Engineer: The target is a SIMPL domain-containing protein from Halobacteria. Its sequence is: MTQPTITTDATARRDAPPDRAVIAVTAIGEGDSAAVARESARDRAATVRESLAEDARSPDRIDTVELRVEDAAQAFDPDTDAPYRAVERLRIECHPEAASEVVVRATDAGATVRNVSFDLREDERRRLQDEALAGAMERAREKAERVAASEGLAVGGVLDVSTTDDDAGMSSIVDDALAGNGGDDLGPTPVVASETVEVVYELVDPDDG

The starting design, a 72-residue minibinder, is: SRISIRLLRLPDGRYRLLVFKDGQYVPTPESERTFTKEQVKKIILRVFQVLSEEYEVTLYKEDGNYYLELER

Co-folded model of the target and the binder:
Amino acid sequence: MTQPTITTDATARRDAPPDRAVIAVTAIGEGDSAAVARESARDRAATVRESLAEDARSPDRIDTVELRVEDAAQAFDPDTDAPYRAVERLRIECHPEAASEVVVRATDAGATVRNVSFDLREDERRRLQDEALAGAMERAREKAERVAASEGLAVGGVLDVSTTDDDAGMSSIVDDALAGNGGDDLGPTPVVASETVEVVYELVDPDDG
Amino acid sequence: SRISIRLLRLPDGRYRLLVFKDGQYVPTPESERTFTKEQVKKIILRVFQVLSEEYEVTLYKEDGNYYLELER
């Protein structure tokens, strides 16, 4: 015997301000040997660390996460000595309000900035995601209840739940950054958790004859 | 594709912003303005915030100029 069902979907979002910025920086050194290149990269990374330590809002953490040597030219031409280059990758954690200064200080110290991200600690991100999911489920049930009532039925048990992530994009960054109306609004962007659910509910008779 | 945003330092310490796409200059209204270093810091951070999902964004400095290279 087939039970009537309803499928609804709903999306909920929750946001929170970020509690840290994570900045990926590379310091590059070159030399006639792997050892010289490595020393040069390490010296450049030391300059970055020293520059950042001079500020009252110094980073919470600066970790070396990789140091490697590569053939800088990728040229194996027998007529030339290919220079070696070394790359030291730094992971810098700082308060979100310090991010722009850290980025520029690292760059002024001769390093390359590869990434800037704003995030939440793992337990806070999980909490935000859980709140968004609970909100999405609540909204899906409310939709099902409204539809069921219009047919003289009630919502029963959950038969199936499917979840998906949301994406969004915009592009006019230079205009927005440079326009007086949007420039000062560009502080750290809130971290958003968005959850979409599709729920299949059982429909039941509220009063059966 | 490849975009280069160049923040070129002027003698008065302000900056001009030029955009190149695949090596070719792209005129923008911003190219006719100059910016303070504080404005440059804001522009740099905004580029990372918005474009890092679509592009690999890198920032370096050479001869007093800032270069934002965007590649995908």
């Amino acid at each position: 015997m087939t039970q009537p069902t309803i499928t609804t979907d709903a999306t909920a979002r929750r946001d929170a301000p970020p509690d840290r910025a994570v900045i990926a920086v590379t310091a590059i050194g070159e030399g006639d040997s792997a050892a010289v290149a490595r020393e040069s990269a390490r010296d450049r990374a030391a300059t970055v660390r020293e520059s950042l330590a001079e500020d009252a809002r110094s980073p919470d953490r600066i970790d070396t996460v990789e140091l490697r040597v590569e053939d800088a030219a990728q040229a194996f031409d027998p007529d030339t000595d290919a220079p070696y280059r070394a790359v030291e990758r730094l992971r810098i954690e700082c308060h979100p309000e310090a991010a722009s200064e850290v980025v520029v200080r690292a760059t002024d110290a001769g390093a390359t900035v590869r990434n800037v991200s704003f995030d939440l600690r793992e337990d806070e991100r999980r909490r935000l995601q859980d709140e968004a999911l609970a909100g999405a489920m609540e909204r899906a049930r409310e939709k099902a209840e409204r539809v069921a009532a219009s047919e003289g039925l009630a919502v029963g048990g959950v038969l199936d739940v499917s979840t998906t992530d949301d994406d969004a994009g915009m592009s006019s960054i230079v205009d927005d950054a440079l326009a007086g109306n949007g420039g000062d609004d560009l502080g750290p962007t809130p971290v958003v958790a968005s959850e979409t659910v599709e729920v299949v509910y059982e429909l039941v008779d509220p009063d059966d004859g | 594709s490849r975009i280069s945003i160049r923040l070129l330092r002027l003698p008065d310490g302000r900056y001009r912003l030029l955009v190149f796409k695949d090596g070719q200059y792209v005129p923008t209204p911003e190219s006719e303005r100059t910016f303070t270093k504080e404005q440059v810091k804001k522009i740099i951070l905004r580029v990372f915030q918005v474009l890092s999902e679509e592009y690999e964004v890198t920032l370096y400095k050479e001869d007093g100029n800032y270069y934002l290279e965007l590649e995908r």

Where does it sit?

Analyst: It lies against the target helix around A99 to D108, the strand from T112 to F118, and a stretch around I173 to L178. Every structure and outcome here comes from a computational prediction, with nothing measured in an experiment. All substitutions are in the binder, and residues numbered above 72 belong to the target.

Engineer: Call the best design so far the parent. How does I43->W/L45->I/F48->S, in the binder's helix, compare with it?

Analyst: It is predicted to destabilize the complex severely. In the parent, I43 meets target L178, L45 rests on A99, S100 and F118, and F48 covers V113, N115 and V116. The variant cannot be placed reliably. Losing the aromatic ring is a plausible cause, but no substitution is tested alone.

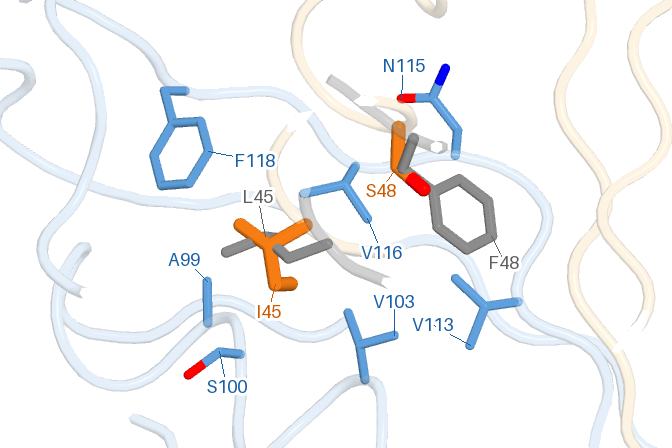
L45->I/F48->S, with old side chains gray, new ones orange, and target residues including A99, V113 and F118 blue. These views use one predicted model apiece and draw its polar contacts as dashes; the text goes by what most predictions agree on, which may be fewer bonds.

Engineer: What about K41->A, in the same helix?

Analyst: Predicted binding is improved, and this variant becomes the parent. Lysine forms a salt bridge with target E101 and touches V104, while alanine sits against S100 and V104. A small side chain may let the helices fit together well enough to outweigh the lost charge pair.

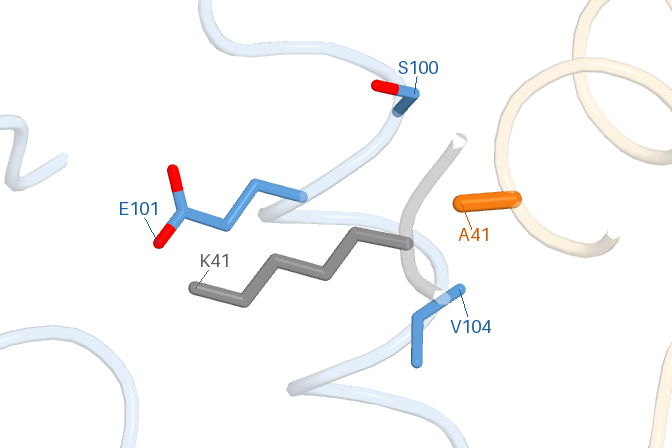
K41->A beside target S100, E101 and V104.

Engineer: And A41->L?

Analyst: That is expected to hurt badly. Alanine's fit against target S100 and V104 gives way to a complex with no dependable arrangement. Leucine offers more hydrophobic surface, but there is probably too little room for it.

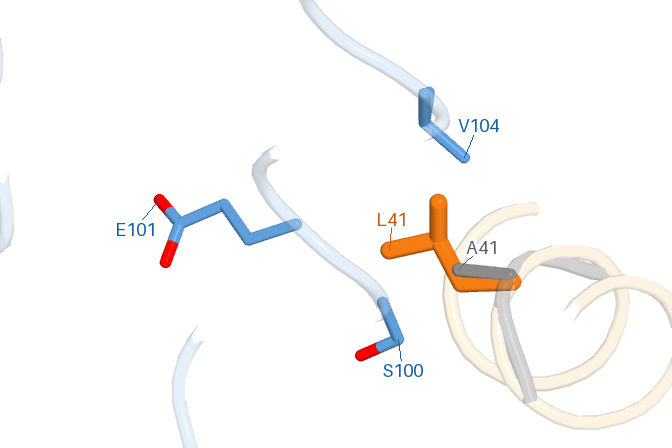
A41->L, overlaid on the parent's pose, near target S100, E101 and V104.

Engineer: How does R33->I/L45->Y/T58->D fare?

Analyst: Predicted binding is greatly reduced. Loop residue 33 loses its salt bridge to target D175, although D58, on the binder's third strand, gains one to R114. Tyrosine keeps leucine's partners, but binder A41 loses S100 and Y66 loses V104. The larger ring may push the surfaces apart, though its effect is not isolated.

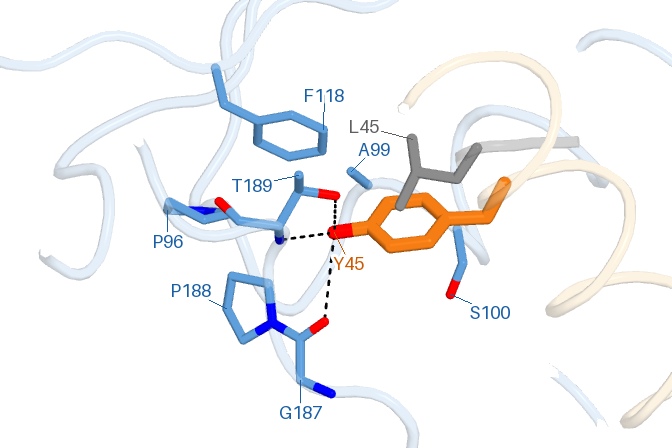
L45->Y among target residues including A99, S100 and F118.

Engineer: What does L17->F do, on the second strand?

Analyst: Predicted binding is essentially unchanged, so the parent stays. Leucine only grazes target V174, and phenylalanine makes fuller contact, with no evident benefit.

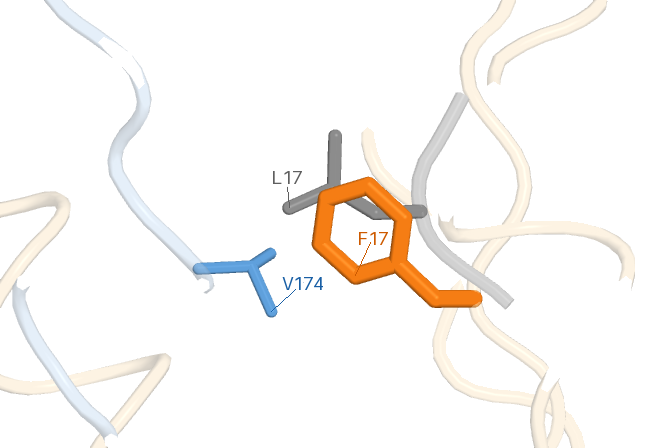
L17->F next to target V174.

Engineer: And E30->V, in a loop?

Analyst: It is predicted to diminish binding sharply. Glutamate hydrogen-bonds to target S171 and touches V174, while lying near the like-charged D175. Valine contacts M170, S171 and V174 but cannot make that hydrogen bond. This loss may outweigh both the relief of repulsion and the new contacts that binder L17, V26 and T28 make with M170 or D167.

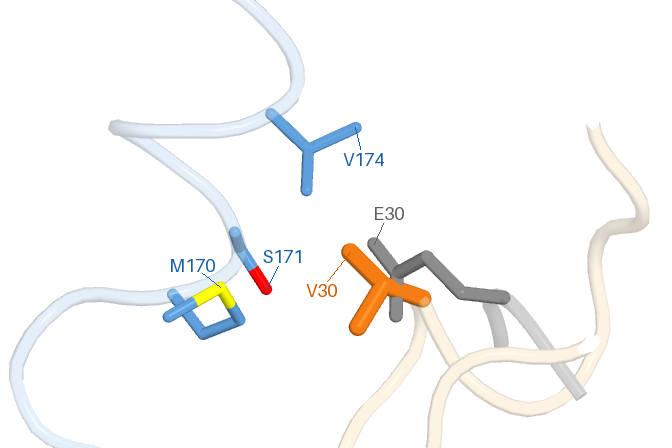
E30->V with target M170, S171 and V174.

Engineer: What happens with A41->Y/R46->V/Q49->S, all helical positions?

Analyst: They are predicted to destabilize the complex strongly, and the binder shifts. Y41 touches target V104 but not S100, residue 46 trades I173 and A177 for L186, and residue 49 loses its hydrogen bond to the P190 backbone. Crowding at 41 would fit the leucine result, but the other substitutions may contribute.

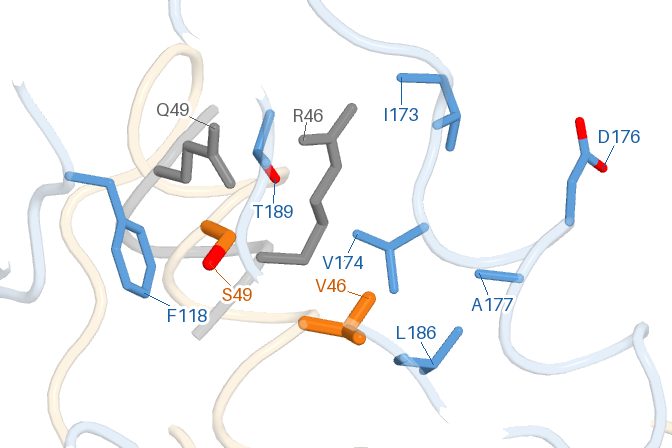
R46->V/Q49->S with target residues including F118, I173, A177 and L186.

Engineer: Does K42->R, also in the helix, change anything?

Analyst: Predicted binding stays about the same, and lysine is kept. It skims target S100, A177 and L186, while arginine skims S100, G182 and G183. Both are long and positive, and neither engages the target firmly.

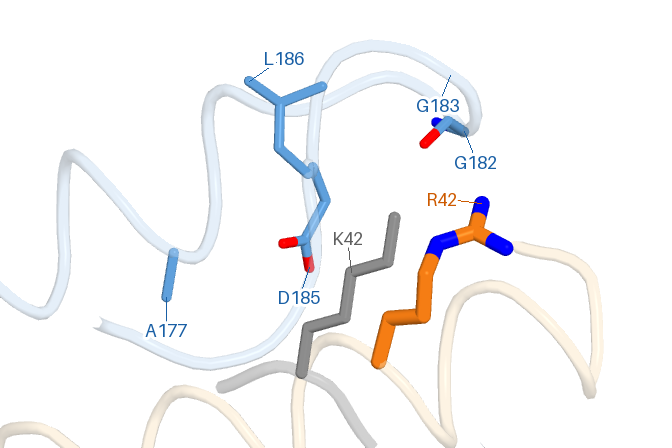
K42->R near target A177, G182, G183 and L186.

Engineer: What about A41->M?

Analyst: Predicted binding is much reduced. Methionine keeps target S100 and V104 and adds E101, but binder K61 loses touch with T107. Even a flexible side chain seems too large here, and may disturb the neighboring interface.

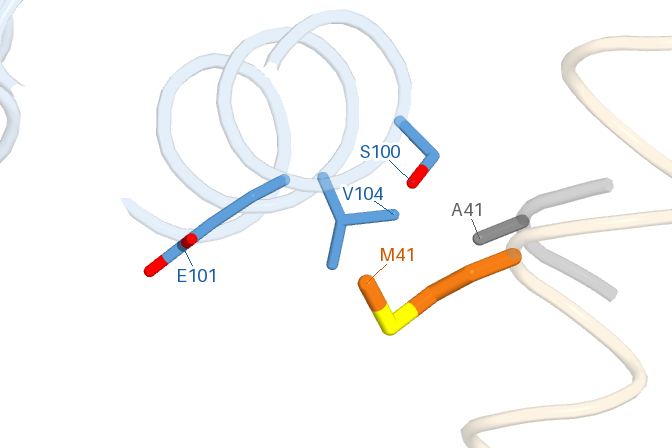
A41->M beside target S100, E101 and V104.

Engineer: And A41->T/K42->S?

Analyst: The pair is expected to hurt. Threonine retains alanine's partners and S42 settles against target G183 and L186, but binder L45 loses A99. Threonine's branch may already be too bulky, though serine's share is unknown.

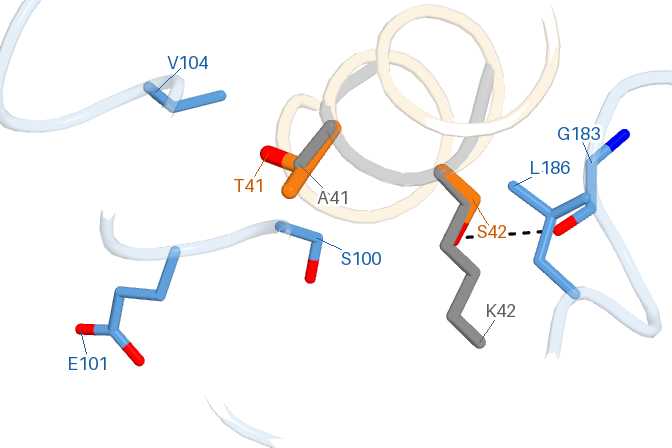
A41->T/K42->S, with the parent overlaid on the variant's pose, near target S100, V104, G183 and L186.

Engineer: How about E56->Q/K61->H, on the third strand?

Analyst: This is predicted to diminish binding. Residue 56 loses its faint contact with target R114. Histidine still reaches T107 but lacks lysine's salt bridge to D108. Both substitutions remove a charge that complements the target, which may explain the result.

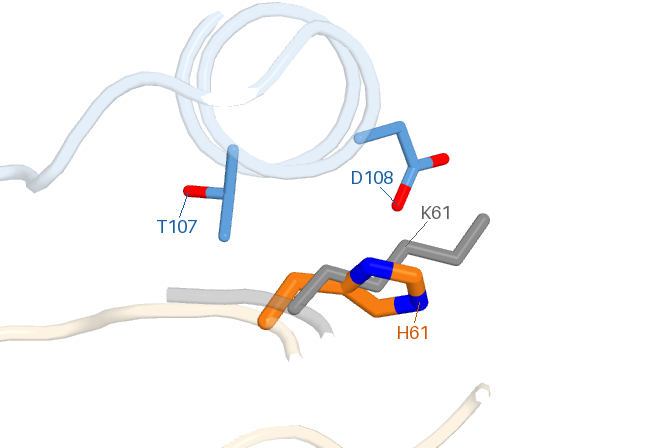
K61->H with target T107 and D108.

Engineer: What comes of Q49->M/V57->I?

Analyst: It is predicted to stabilize the complex, and both substitutions join A41 in the parent. On the helix, residue 49 exchanges its hydrogen bond to the target P190 backbone for packing against V116 and F118, a nonpolar patch that should suit methionine. Strand residue 57 only brushes V113 and R114 either way, while binder T58 now hydrogen-bonds to R114. The two effects cannot be separated.

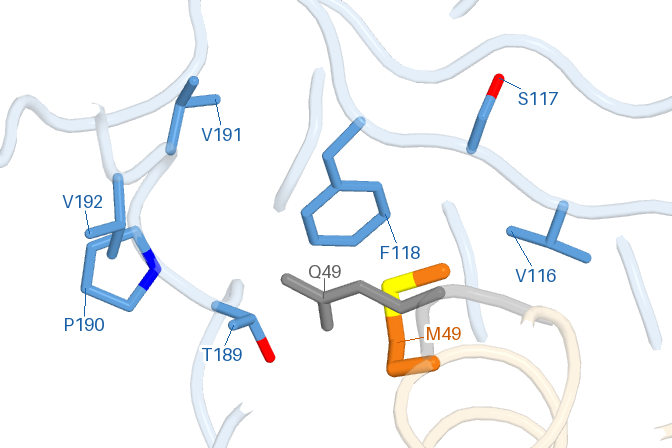
Q49->M with target residues including V116, F118 and P190.

Engineer: And L18->E/K21->E/R46->M?

Analyst: Together they are predicted to boost binding, so all three carry forward. Positions 18 and 21, on the second strand, have no consistent target contact before or after. R46 lies against target I173, A177 and L186 and pairs with D176, whereas methionine merely grazes L186. The binder shifts and M49 gains P188, but the contacts do not clearly explain the improvement.

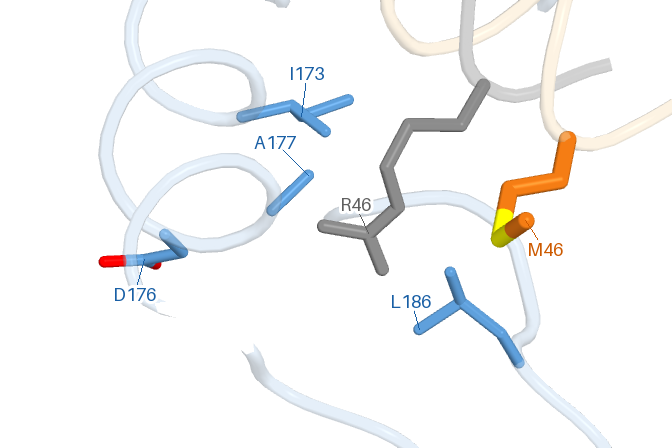
R46->M near target I173, D176, A177 and L186.

Engineer: How does A41->I/M46->I/V50->L, along the helix, compare?

Analyst: It is expected to hurt considerably. I41 adds target V104, I46 engages L186 more fully, and L50 just reaches S172 and V174. However, binder L45 loses A99 and F118, and Y66 loses V104. Bulk at 41 may again be displacing other contacts, though it does not change alone.

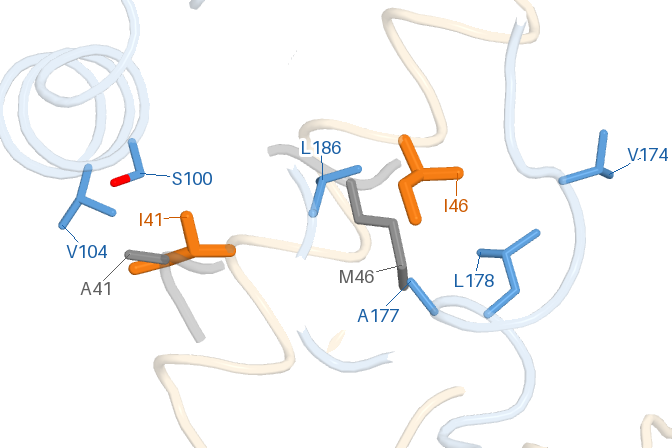
A41->I/M46->I with target residues including S100, V104 and L186.

Engineer: What about L59->M/Y66->A, on the third and fourth strands?

Analyst: Predicted binding is reduced by a wide margin. Residue 59 keeps target T107 and its backbone hydrogen bond to V113, but its packing moves from V113 to V103. Alanine gives up tyrosine's contacts with V104 and T107 and its hydrogen bond to D108, probably leaving that helix face poorly covered. Either substitution could contribute.

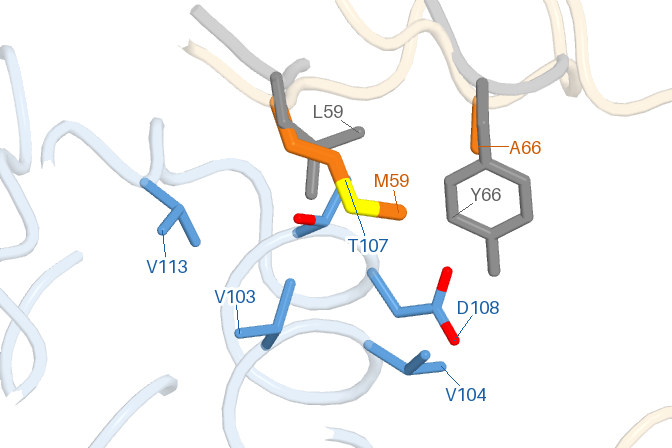
L59->M/Y66->A with target V103, V104, T107, D108 and V113.

Engineer: And M46->F/S52->G/E53->P, in the helix?

Analyst: Predicted binding is roughly unchanged, and the parent is retained. F46 leans on target L186 and P53 on I173, while residue 52 loses a light touch on N115. Glycine and proline tend to weaken helices, which might offset the added packing.

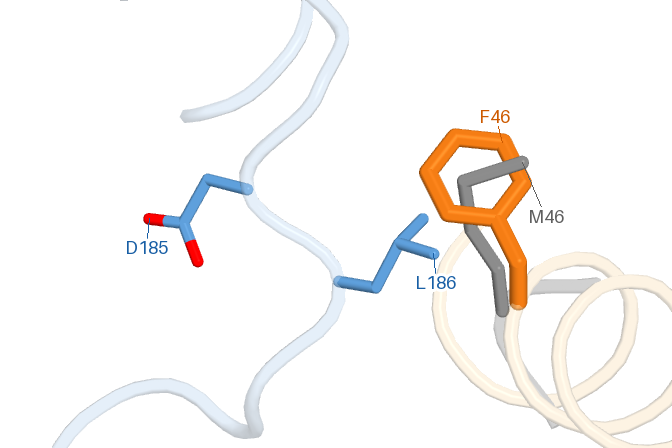
M46->F beside target D185 and L186.

Engineer: What does A41->K/E56->H/Y66->F do?

Analyst: It is predicted to destabilize the complex greatly. K41 regains its salt bridge to target E101, but binder L45 loses A99. H56 makes a hydrogen bond to R114 in place of a salt bridge, and F66 keeps V104 and T107 but has no hydroxyl for D108. Crowding and weaker polar interactions could both play a part.

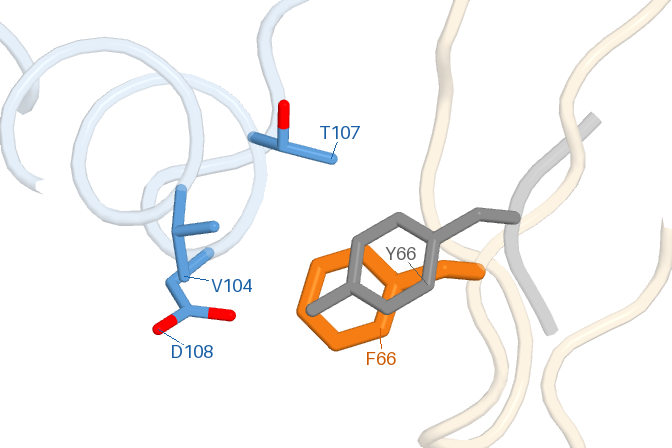
Y66->F with target V104, T107 and D108.

Engineer: And K61->H/Y66->N?

Analyst: That is predicted to diminish binding steeply. H61 touches target T107 instead of pairing with D108. N66 still meets T107 and hydrogen-bonds to D108 but misses V104, and binder L45 loses F118. Keeping the hydrogen bond apparently cannot make up for losing the ring and the charge together.

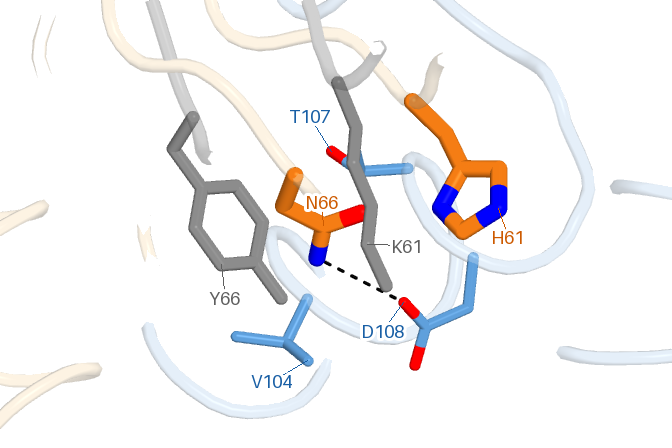
K61->H/Y66->N with target V104, T107 and D108.

Engineer: Which design comes out best overall?

Analyst: The one carrying L18->E/K21->E/K41->A/R46->M/Q49->M/V57->I, whose predicted binding is greatly improved over the start, with a confidently modelled interface. Its sequence is: SRISIRLLRLPDGRYRLEVFEDGQYVPTPESERTFTKEQVAKIILMVFMVLSEEYEITLYKEDGNYYLELER

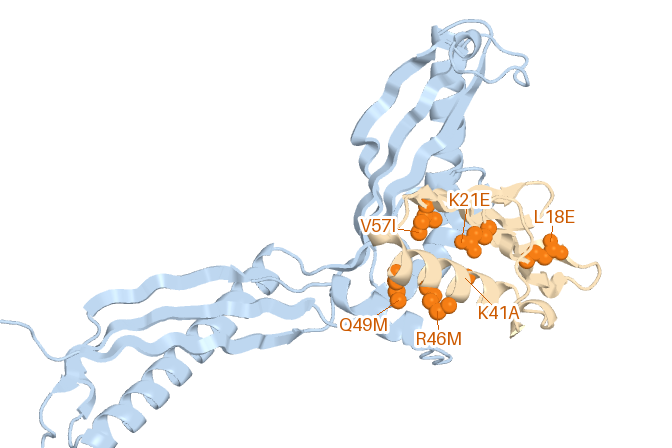
The whole final complex, with the target pale blue, the binder pale orange, and side chains that differ from the start as orange spheres.

Engineer: So what does this target want from a binder?

Analyst: The predictions favor a binder helix with a small residue at 41 and hydrophobic ones at 45, 48 and 49. A41 sits against target S100, L45 spans A99, S100, V116 and F118, F48 covers V113, N115 and V116, and M49 reaches F118, L186 and P188.

On the binder's strands, they favor L59 against target T107 and V113, with a backbone hydrogen bond to V113, and Y66, whose ring covers V104 and T107 while its hydroxyl meets D108. Complementary charges complete the modelled interface: binder K37 and K61 with target D108, and binder E56 with target R114. Evidence for most of these comes from combined substitutions, and K37 is never varied.

The clearest thing to avoid is bulk at 41, where lysine, leucine and methionine are each predicted to bind less well than alanine. The predictions also disfavor valine in place of E30, and variants that replace L45, F48, K61 or Y66. Extra contact alone, as at 17, does not ensure better predicted binding.